The target was a PEGA domain-containing protein from Planctomycetaceae.

Target sequence: MGFARCEINVTTPGKIAFRLNSIAGLEVRIDGIPVELAAEFSSTLDAGLHMITVTIDSAKRTDPLQLELLDLAAGGNAELVNR

Starting binder sequence: GYIDLYLKGSKPLPAYFRNSKDKDKDNGWLELYVVFDFDGDEELTDLVIKLFSSKTEEERKKDFEELKKAFEEWAKKNGIGEDEYVLEEYN

Computed backbone of the complex, before any changes:
């Protein structure tokens, strides 16, 4: 079982979208709340810091984990928080 | 970065986070900070998620100590010696 995390800062509240390289063996949470998992998923988020947690079942997953913050034409805006 | 928790000699999967808006700011690495088979223990899983969801240093330190206590008790019950794992907090 593996656990990874990152922080994002939502600068414009609204729909924030993400992409995973694959969903095998993953559960994703934003601020501790599970998301409906798909290769591309989104959540409507308020302004401020949000914590993304990924749990990884290594019995089901062999690929490296890649999570990408997408730039939607319409929706909110967020940035990766360094540190 | 809040914690390292793993069995010595384990090899975690690489993990990273990318921002499609700014390829020149390549600092979005998601390191695999906790790699451990808790044998399906939901309390430990929840405590890791709680720690990773903390938003202040005060919350992070409190959540780390709670996880540390629970993990050490679990390890003792499961016959895992202190010399078999790494458990460290980062500031």
């Amino acid at each position: 079982m593996g656990f990874a995390r990152c922080e994002i800062n939502v600068t414009t509240p609204g729909k924030i979208a993400f992409r995973l390289n694959s969903i095998a063996g993953l559960e994703v949470r934003i601020d501790g709340i599970p998301v409906e998992l798909a290769a591309e998923f989104s959540s409507t988020l308020d302004a401020g810091l949000h914590m993304i947690t990924v749990t990884i079942d290594s019995a089901k997953r062999t690929d490296p984990l890649q999570l990408e913050l997408l730039d939607l034409a319409a929706g909110g805006n967020a940035e990766l928080v360094n540190r | 970065g809040y914690i390292d928790l793993y069995l010595k000699g384990s090899k975690p999967l690489p993990a990273y986070f990318r921002n499609s808006k700014d390829k020149d700011k390549d600092n979005g690495w998601l390191e695999l900070y906790v790699v451990f088979d808790f044998d399906g223990d939901e309390e430990l899983t929840d405590l890791v998620i709680k720690l990773f969801s903390s938003k202040t240093e005060e919350e992070r330190k409190k959540d780390f100590e709670e996880l540390k206590k629970a993990f050490e008790e679990w390890a003792k019950k499961n016959g895992i010696g202190e010399d078999e794992y790494v458990l460290e907090e980062y500031n």

All structures and binding effects described here, however plausible, were predicted by computation and not measured.

## Variant 1

The interaction made by Y2R+L13S+L32V was predicted to keep about the strength of the starting design, which remained the reference. Binder Tyr2 had hydrogen-bonded to and rested against target Arg5, Leu13 had leaned on target Arg61, and Leu32 had grazed target Phe3 and Ala4. None of the new residues held a steady contact, suggesting that the old ones contributed little in this design.

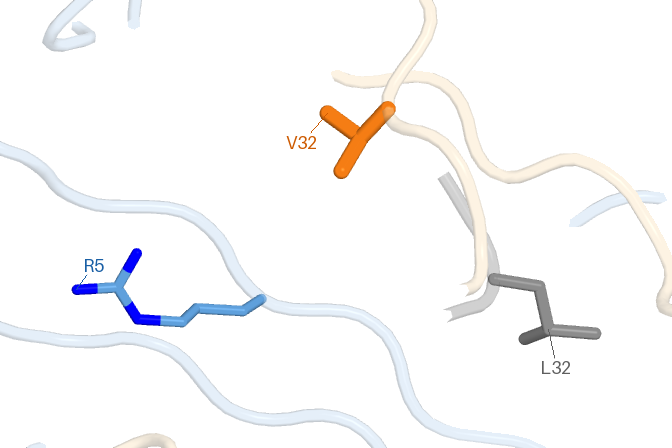
L32V near target Arg5, with the old binder overlaid on the new pose, the old side chain gray, the new one orange and target residues blue. Only one of the repeated predictions is pictured each time, with dashes for its possible hydrogen bonds; the discussion ignores those that don't recur across predictions.

## Variant 2

Our model estimated that N19L+D37V diminished binding. Binder Asn19, on the second strand, had lightly touched target Leu69, Glu79 and Leu80, while Asp37, in a loop, had brushed target Met1. Both became hydrophobic, but the variant had no reliable pose from which to explain the loss.

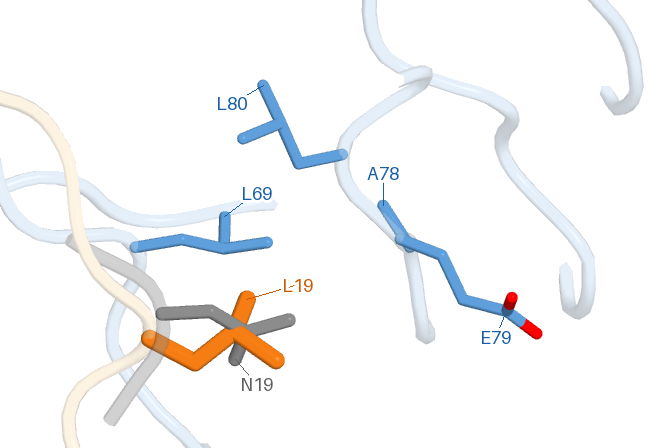
N19L with target Leu69, Ala78, Glu79 and Leu80.

## Variant 3

With F17M+I49D+K55R, the binder was expected to bind far less tightly. Phe17 had packed against target Cys6 and Leu67, and Ile49, on the first helix, against target Arg29 and Thr55. Binder Lys55 had formed a salt bridge with target Asp31. No dependable pose emerged. Putting a charge in place of Ile49's hydrophobic packing was a plausible cause, though the replacements were not separated.

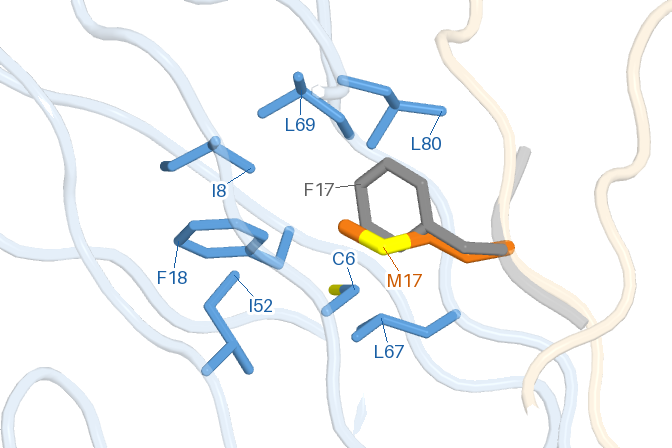
F17M among target residues including Cys6, Phe18, Leu67 and Leu80.

## Variant 4

With N27Y, the binder likely ranked alongside the reference. Loop residue Asn27 had no steady partner, whereas the tyrosine reached target Gln66. Covering this polar side chain apparently added little, and the replacement was not kept.

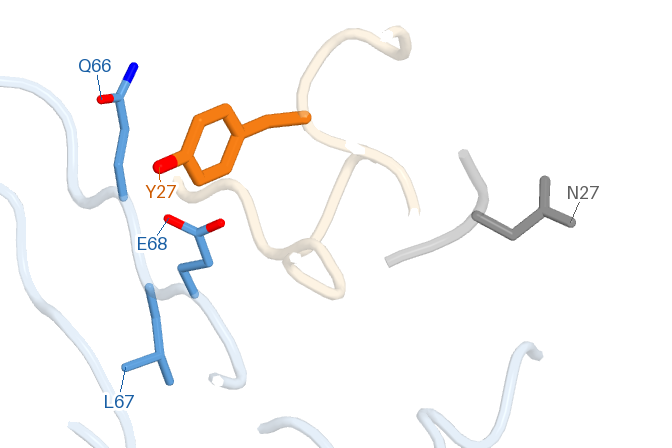
N27Y near target Gln66, Leu67 and Glu68, with the old binder overlaid on the new pose.

## Variant 5

The P14I+I49W variant was dropped, with far weaker predicted binding. Binder Pro14 had rested on target Pro64 and made a backbone hydrogen bond with target Leu65. The new pose was too uncertain to interpret, but tryptophan may have been too bulky for Ile49's place against target Arg29 and Thr55.

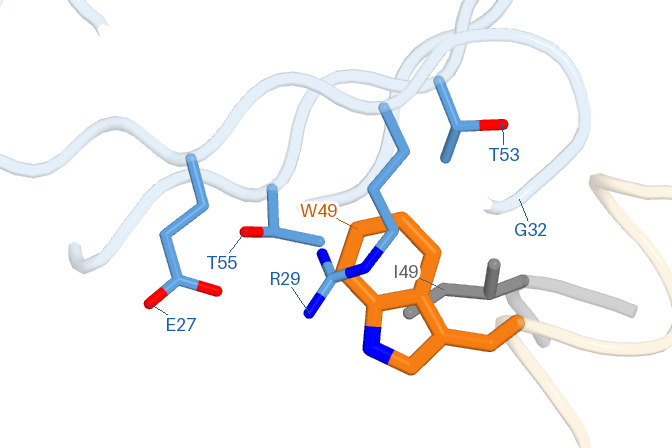
I49W near target Glu27, Arg29, Thr53 and Thr55, with the variant overlaid on the earlier design's pose.

## Variant 6

The interaction made by F17M+T45K gained predicted strength, and this variant became the reference. Binder Met17 kept the phenylalanine's contacts with target Cys6 and Leu67 and also reached target Phe18 and Leu80, perhaps because a flexible chain fitted this hydrophobic patch better. On the helix, Lys45 packed against target Phe3 as Thr45 had, and added a salt bridge to target Glu27 despite the like charge of target Arg29 nearby. Either replacement could have supplied the gain. F17M's presence here also pointed toward its companions as the trouble in variant 3.

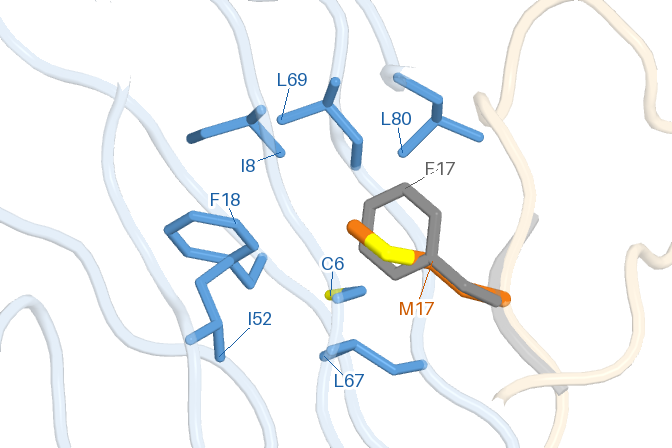
F17M with target Cys6, Ile8, Phe18, Ile52, Leu67, Leu69 and Leu80.

## Variant 7

Our model estimated that Y2F+F36Y+S53F weakened binding. Binder Phe2 exchanged the tyrosine's hydrogen bond and packing at target Arg5 for contact with target Arg83, while position 36 stayed marginal. Phe53 lay against target Thr53 but could not make the serine's hydrogen bond to the backbone of target Gly32. Binder Lys45 also lost its salt bridge and Ile49 left target Arg29, so the bulky ring may have unsettled the helix.

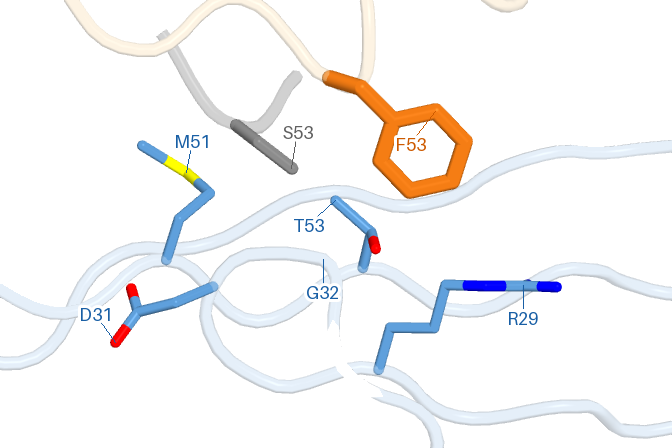
S53F with target Arg29, Asp31, Gly32, Met51 and Thr53.

## Variant 8

With L32M, the binder was expected to bind about as tightly, and the reference stood. Loop residue Leu32 had by now settled against target Ala4 and Cys6, whereas methionine only skimmed target Phe3 and Ala4. Binder Tyr16 picked up contact with target Gln66, possibly offsetting the looser packing.

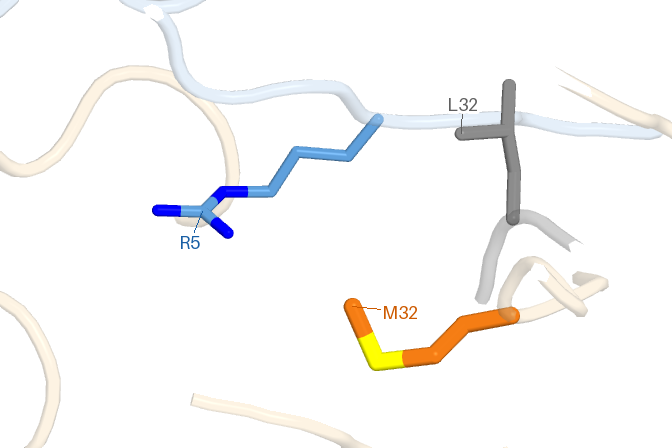
L32M near target Arg5, with the old binder overlaid on the new pose.

## Variant 9

With S20P+K45I, the binder likely ranked below the reference. Binder Ser20, just past the second strand, had hydrogen-bonded to the backbone of target Leu69 and Asp71. Proline, lacking both an amide hydrogen and a hydroxyl, merely rested on Leu69. Binder Ile45 packed against target Met1 and Phe3 but gave up the salt bridge to target Glu27. The hydrophobic contacts apparently did not repay the lost polar ones.

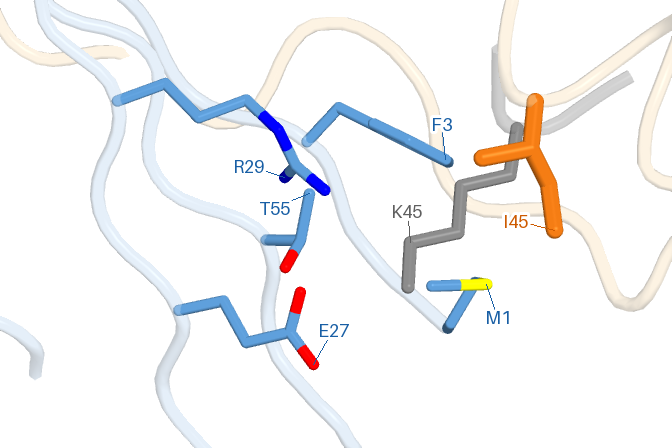
K45I with target Met1, Phe3, Glu27, Arg29 and Thr55.

## Variant 10

The N19F+Y33M variant was dropped, as it was predicted to bind worse. Binder Phe19 packed against target Leu69, Glu79 and Leu80, where asparagine had made only slight contact. Position 33, on the third strand, remained marginal, and binder Arg18 lost its packing on target Glu68. The contacts did not clearly explain the decline, although both hydrophobic replacements of Asn19 had now appeared in poorer variants.

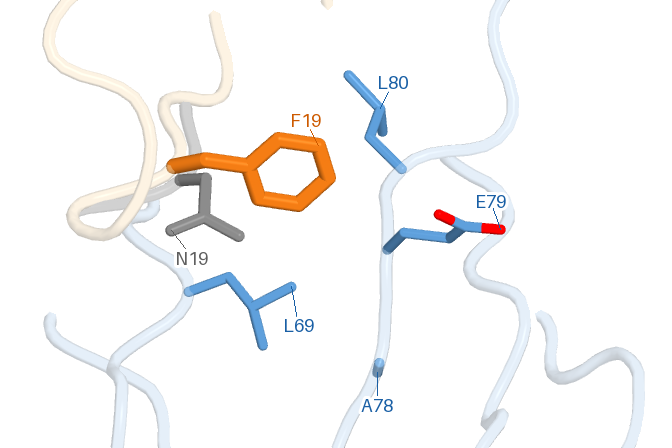
N19F beside target Leu69, Ala78, Glu79 and Leu80.

## Variant 11

The interaction made by P14L+L32M+F36N was computed to be stronger, making this the new reference. Binder Leu14 preserved the proline's contacts with target Pro64 and Leu65, and Asn36 was as peripheral as Phe36 had been. Met32 extended the leucine's packing on target Ala4 and Cys6 to Arg5, Leu65 and Leu67. Binder Leu13 also moved from target Arg61 to Gly2 and Ile56. Since L32M alone had brought no gain, its companions may have helped the methionine settle into this largely hydrophobic site.

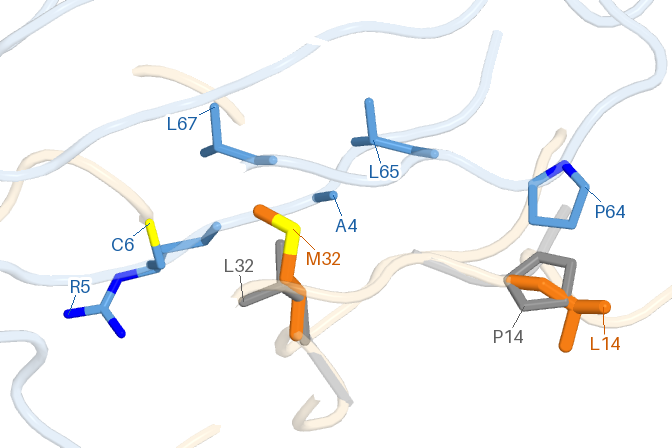
L32M and P14L with target Ala4, Arg5, Cys6, Pro64, Leu65 and Leu67.

## Variant 12

Our model estimated that Y33E boosted binding, and it was carried forward. Binder Glu33 retained the tyrosine's backbone hydrogen bond to target Arg5 and added a salt bridge to its side chain. This charge pairing probably explained the gain, which came even though binder Arg60 now lay near Arg5 and Met32 lost contact with target Leu67.

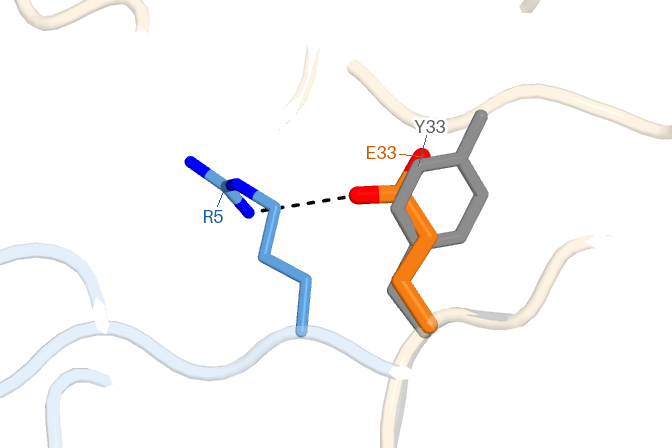
Y33E beside target Arg5.

## Variant 13

With E33D+F38W, the binder was expected to bind less tightly. Binder Asp33 kept the bonds to target Arg5 and added a salt bridge to target Arg83. Loop residue Trp38 kept the phenylalanine's backbone bond to target Met1 and also packed against target Phe3. These seemingly favorable contacts did not account for the loss.

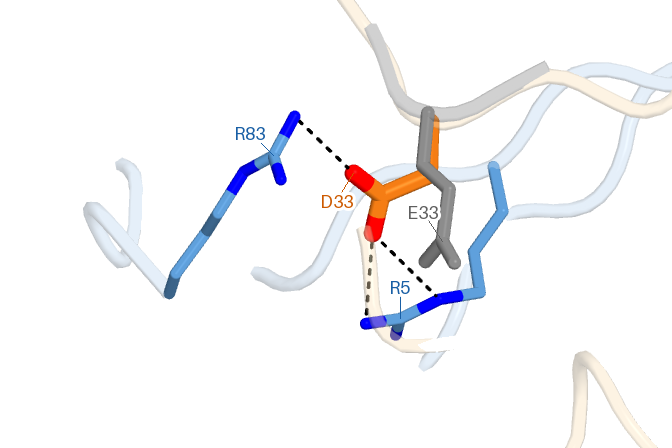
E33D with target Arg5 and Arg83.

## Variant 14

With A15L+K21R+N36M, the binder likely ranked far below the reference. Binder Ala15 had packed on target Leu65, and leucine also reached target Ala4. Arg21 traded the lysine's salt bridge with target Glu79 for one with Asp71 and a hydrogen bond to Asn77, while Met36 stayed marginal. Elsewhere, binder Leu13 left target Phe3, Tyr16 left target Pro64, and Arg18 lost its salt bridge to target Glu68. The larger residue at position 15 may have crowded the paired strands, but it was not tested alone.

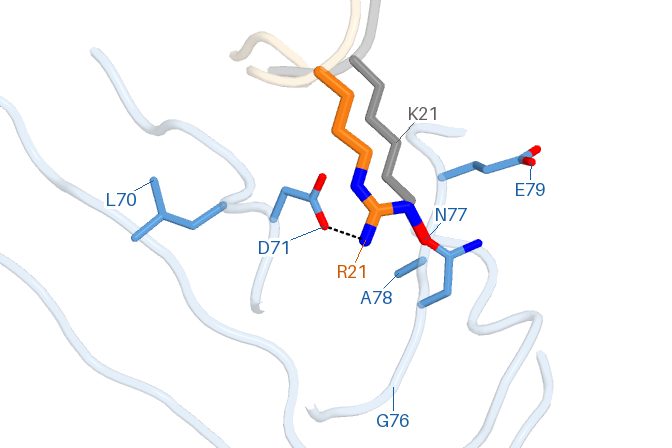
K21R near target Leu70, Asp71, Asn77 and Glu79.

## Variant 15

The E31P+E89F variant was a keeper, with better predicted binding, and became the reference. Neither binder position, 31 in a loop or 89 on the fourth strand, touched the target steadily before or after. However, binder Met32 regained target Leu67 and Glu33 packed against target Arg5. Proline may have stiffened the loop leading into those residues, though E89F could also have contributed indirectly.

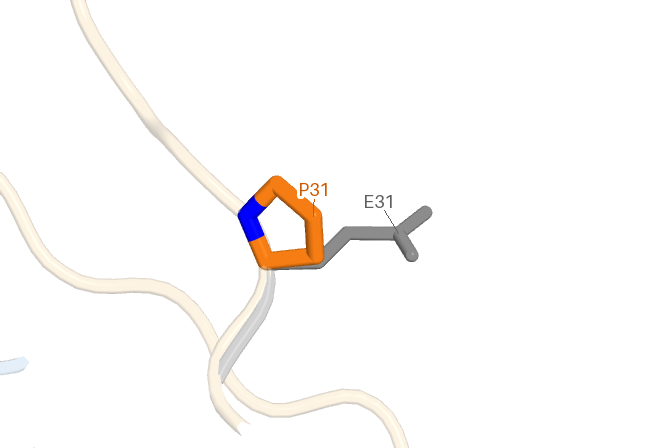
E31P, with no target residue close enough to be drawn.

## Variant 16

The interaction made by D37W+I49K lost much of its predicted strength. Binder Trp37 stayed against target Met1 but lacked the aspartate's hydrogen bond to target Ser58. Ile49 had packed against target Phe3, Arg29 and Thr55, whereas lysine kept only Phe3, possibly repelled by Arg29. Every replacement of Ile49 had accompanied a large predicted loss, though always alongside other changes.

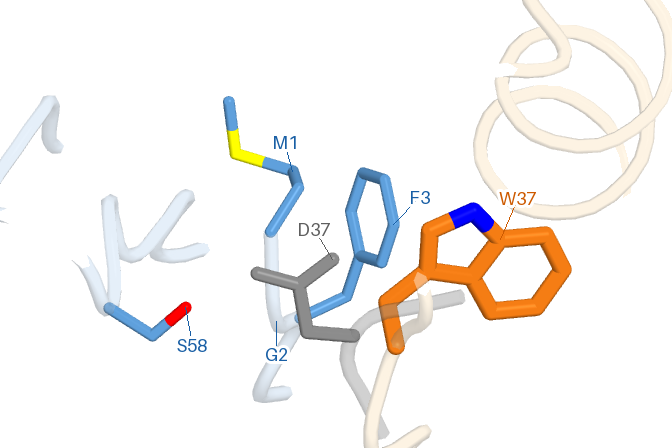
D37W with target Met1, Gly2, Phe3 and Ser58.

## Variant 17

Our model estimated that K21V left binding essentially unchanged, and it was not adopted. Binder Val21 still rested on target Asp71 but lost the lysine's salt bridge to target Glu79. Binder Asn19 and Ser20 also lost their hydrogen bonds to target Glu79 and Asp71, respectively. These polar contacts at the end of the strand seemed dispensable.

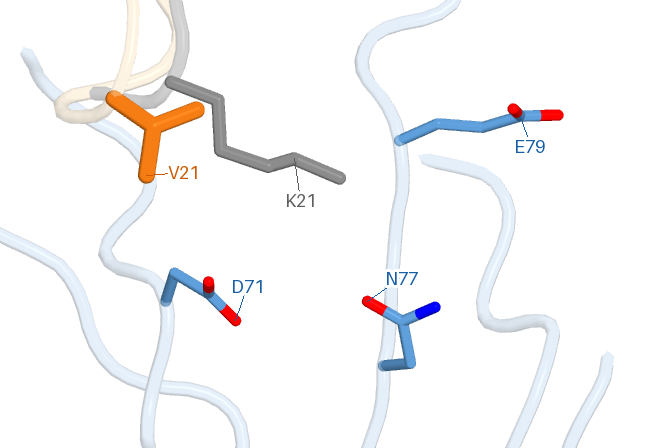
K21V with target Asp71, Asn77 and Glu79.

## Variant 18

With K55E, the binder was expected to bind less tightly. Binder Lys55, in the loop after the first helix, had paired with target Asp31, hydrogen-bonded to the backbone of target Leu49 and packed against target Met51. Glutamate lost all of these and placed a negative charge beside Asp31. This lone replacement was good evidence that the site favored a positive charge.

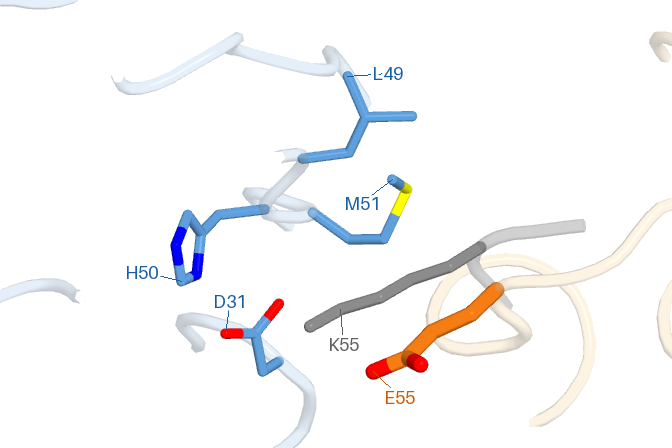
K55E with target Asp31, Leu49, His50 and Met51.

## Variant 19

With L13N+V35A, the binder likely ranked below the reference. Binder Leu13 had packed against target Gly2, Phe3 and Ile56, while asparagine only brushed Gly2 and Phe3. Binder Ala35 kept the valine's backbone bond to target Phe3 but lost its side-chain packing. Reduced hydrophobic cover around Phe3 was the likely cost. Position 13 had tolerated serine in variant 1, but that was before the leucine moved into this site.

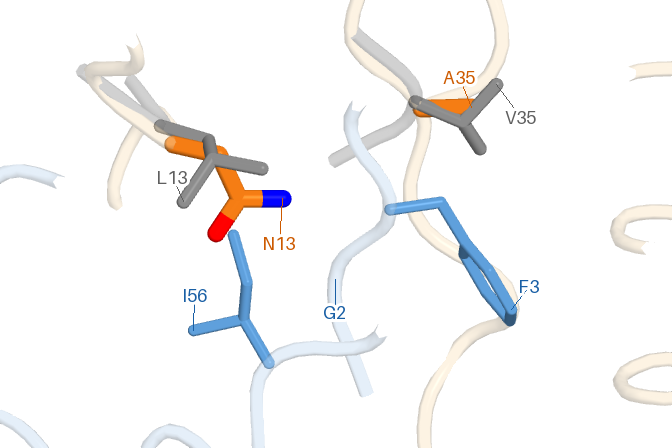
L13N and V35A with target Gly2, Phe3 and Ile56.

## Final design

The best design was variant 15, which combined P14L+F17M+E31P+L32M+Y33E+F36N+T45K+E89F. It had a confidently modelled interface and was predicted to bind far better than the starting design.

Final binder sequence: GYIDLYLKGSKPLLAYMRNSKDKDKDNGWLPMEVVNDFDGDEELKDLVIKLFSSKTEEERKKDFEELKKAFEEWAKKNGIGEDEYVLEFYN

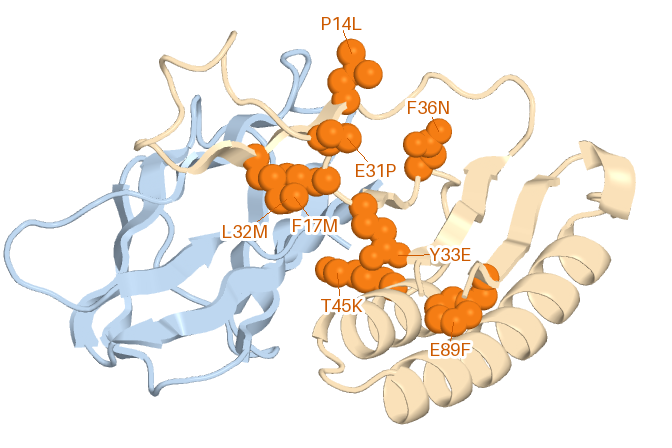
The final complex, with the target pale blue, the binder pale orange and side chains that differ from the start shown as orange spheres.

## What the predictions favored

The predictions favored a binder that paired its backbone with two target strands. Binder residues 14 to 20 ran along target Leu65, Leu67 and Leu69, while residues 33 and 35 bonded to target Arg5 and Phe3.

Hydrophobic side chains filled in around this pairing. Binder Met17 and Met32 covered target Cys6 and the neighboring leucines, and Leu13, Val35, Val48, Ile49 and Phe52 surrounded target Phe3. The best-supported charges were glutamate at binder position 33, facing target Arg5, and lysine at 55, facing target Asp31. Binder Lys45 opposite target Glu27 was probably helpful too, whereas Lys21 could be replaced by valine without predicted cost.

The clearest thing to avoid was an acid at binder position 55. On the less certain evidence of combined replacements, the predictions also disfavored charged or very bulky residues at 49, proline at 20, larger residues at 15 and 53, hydrophobic residues at 19 and 37, and reduced packing around target Phe3.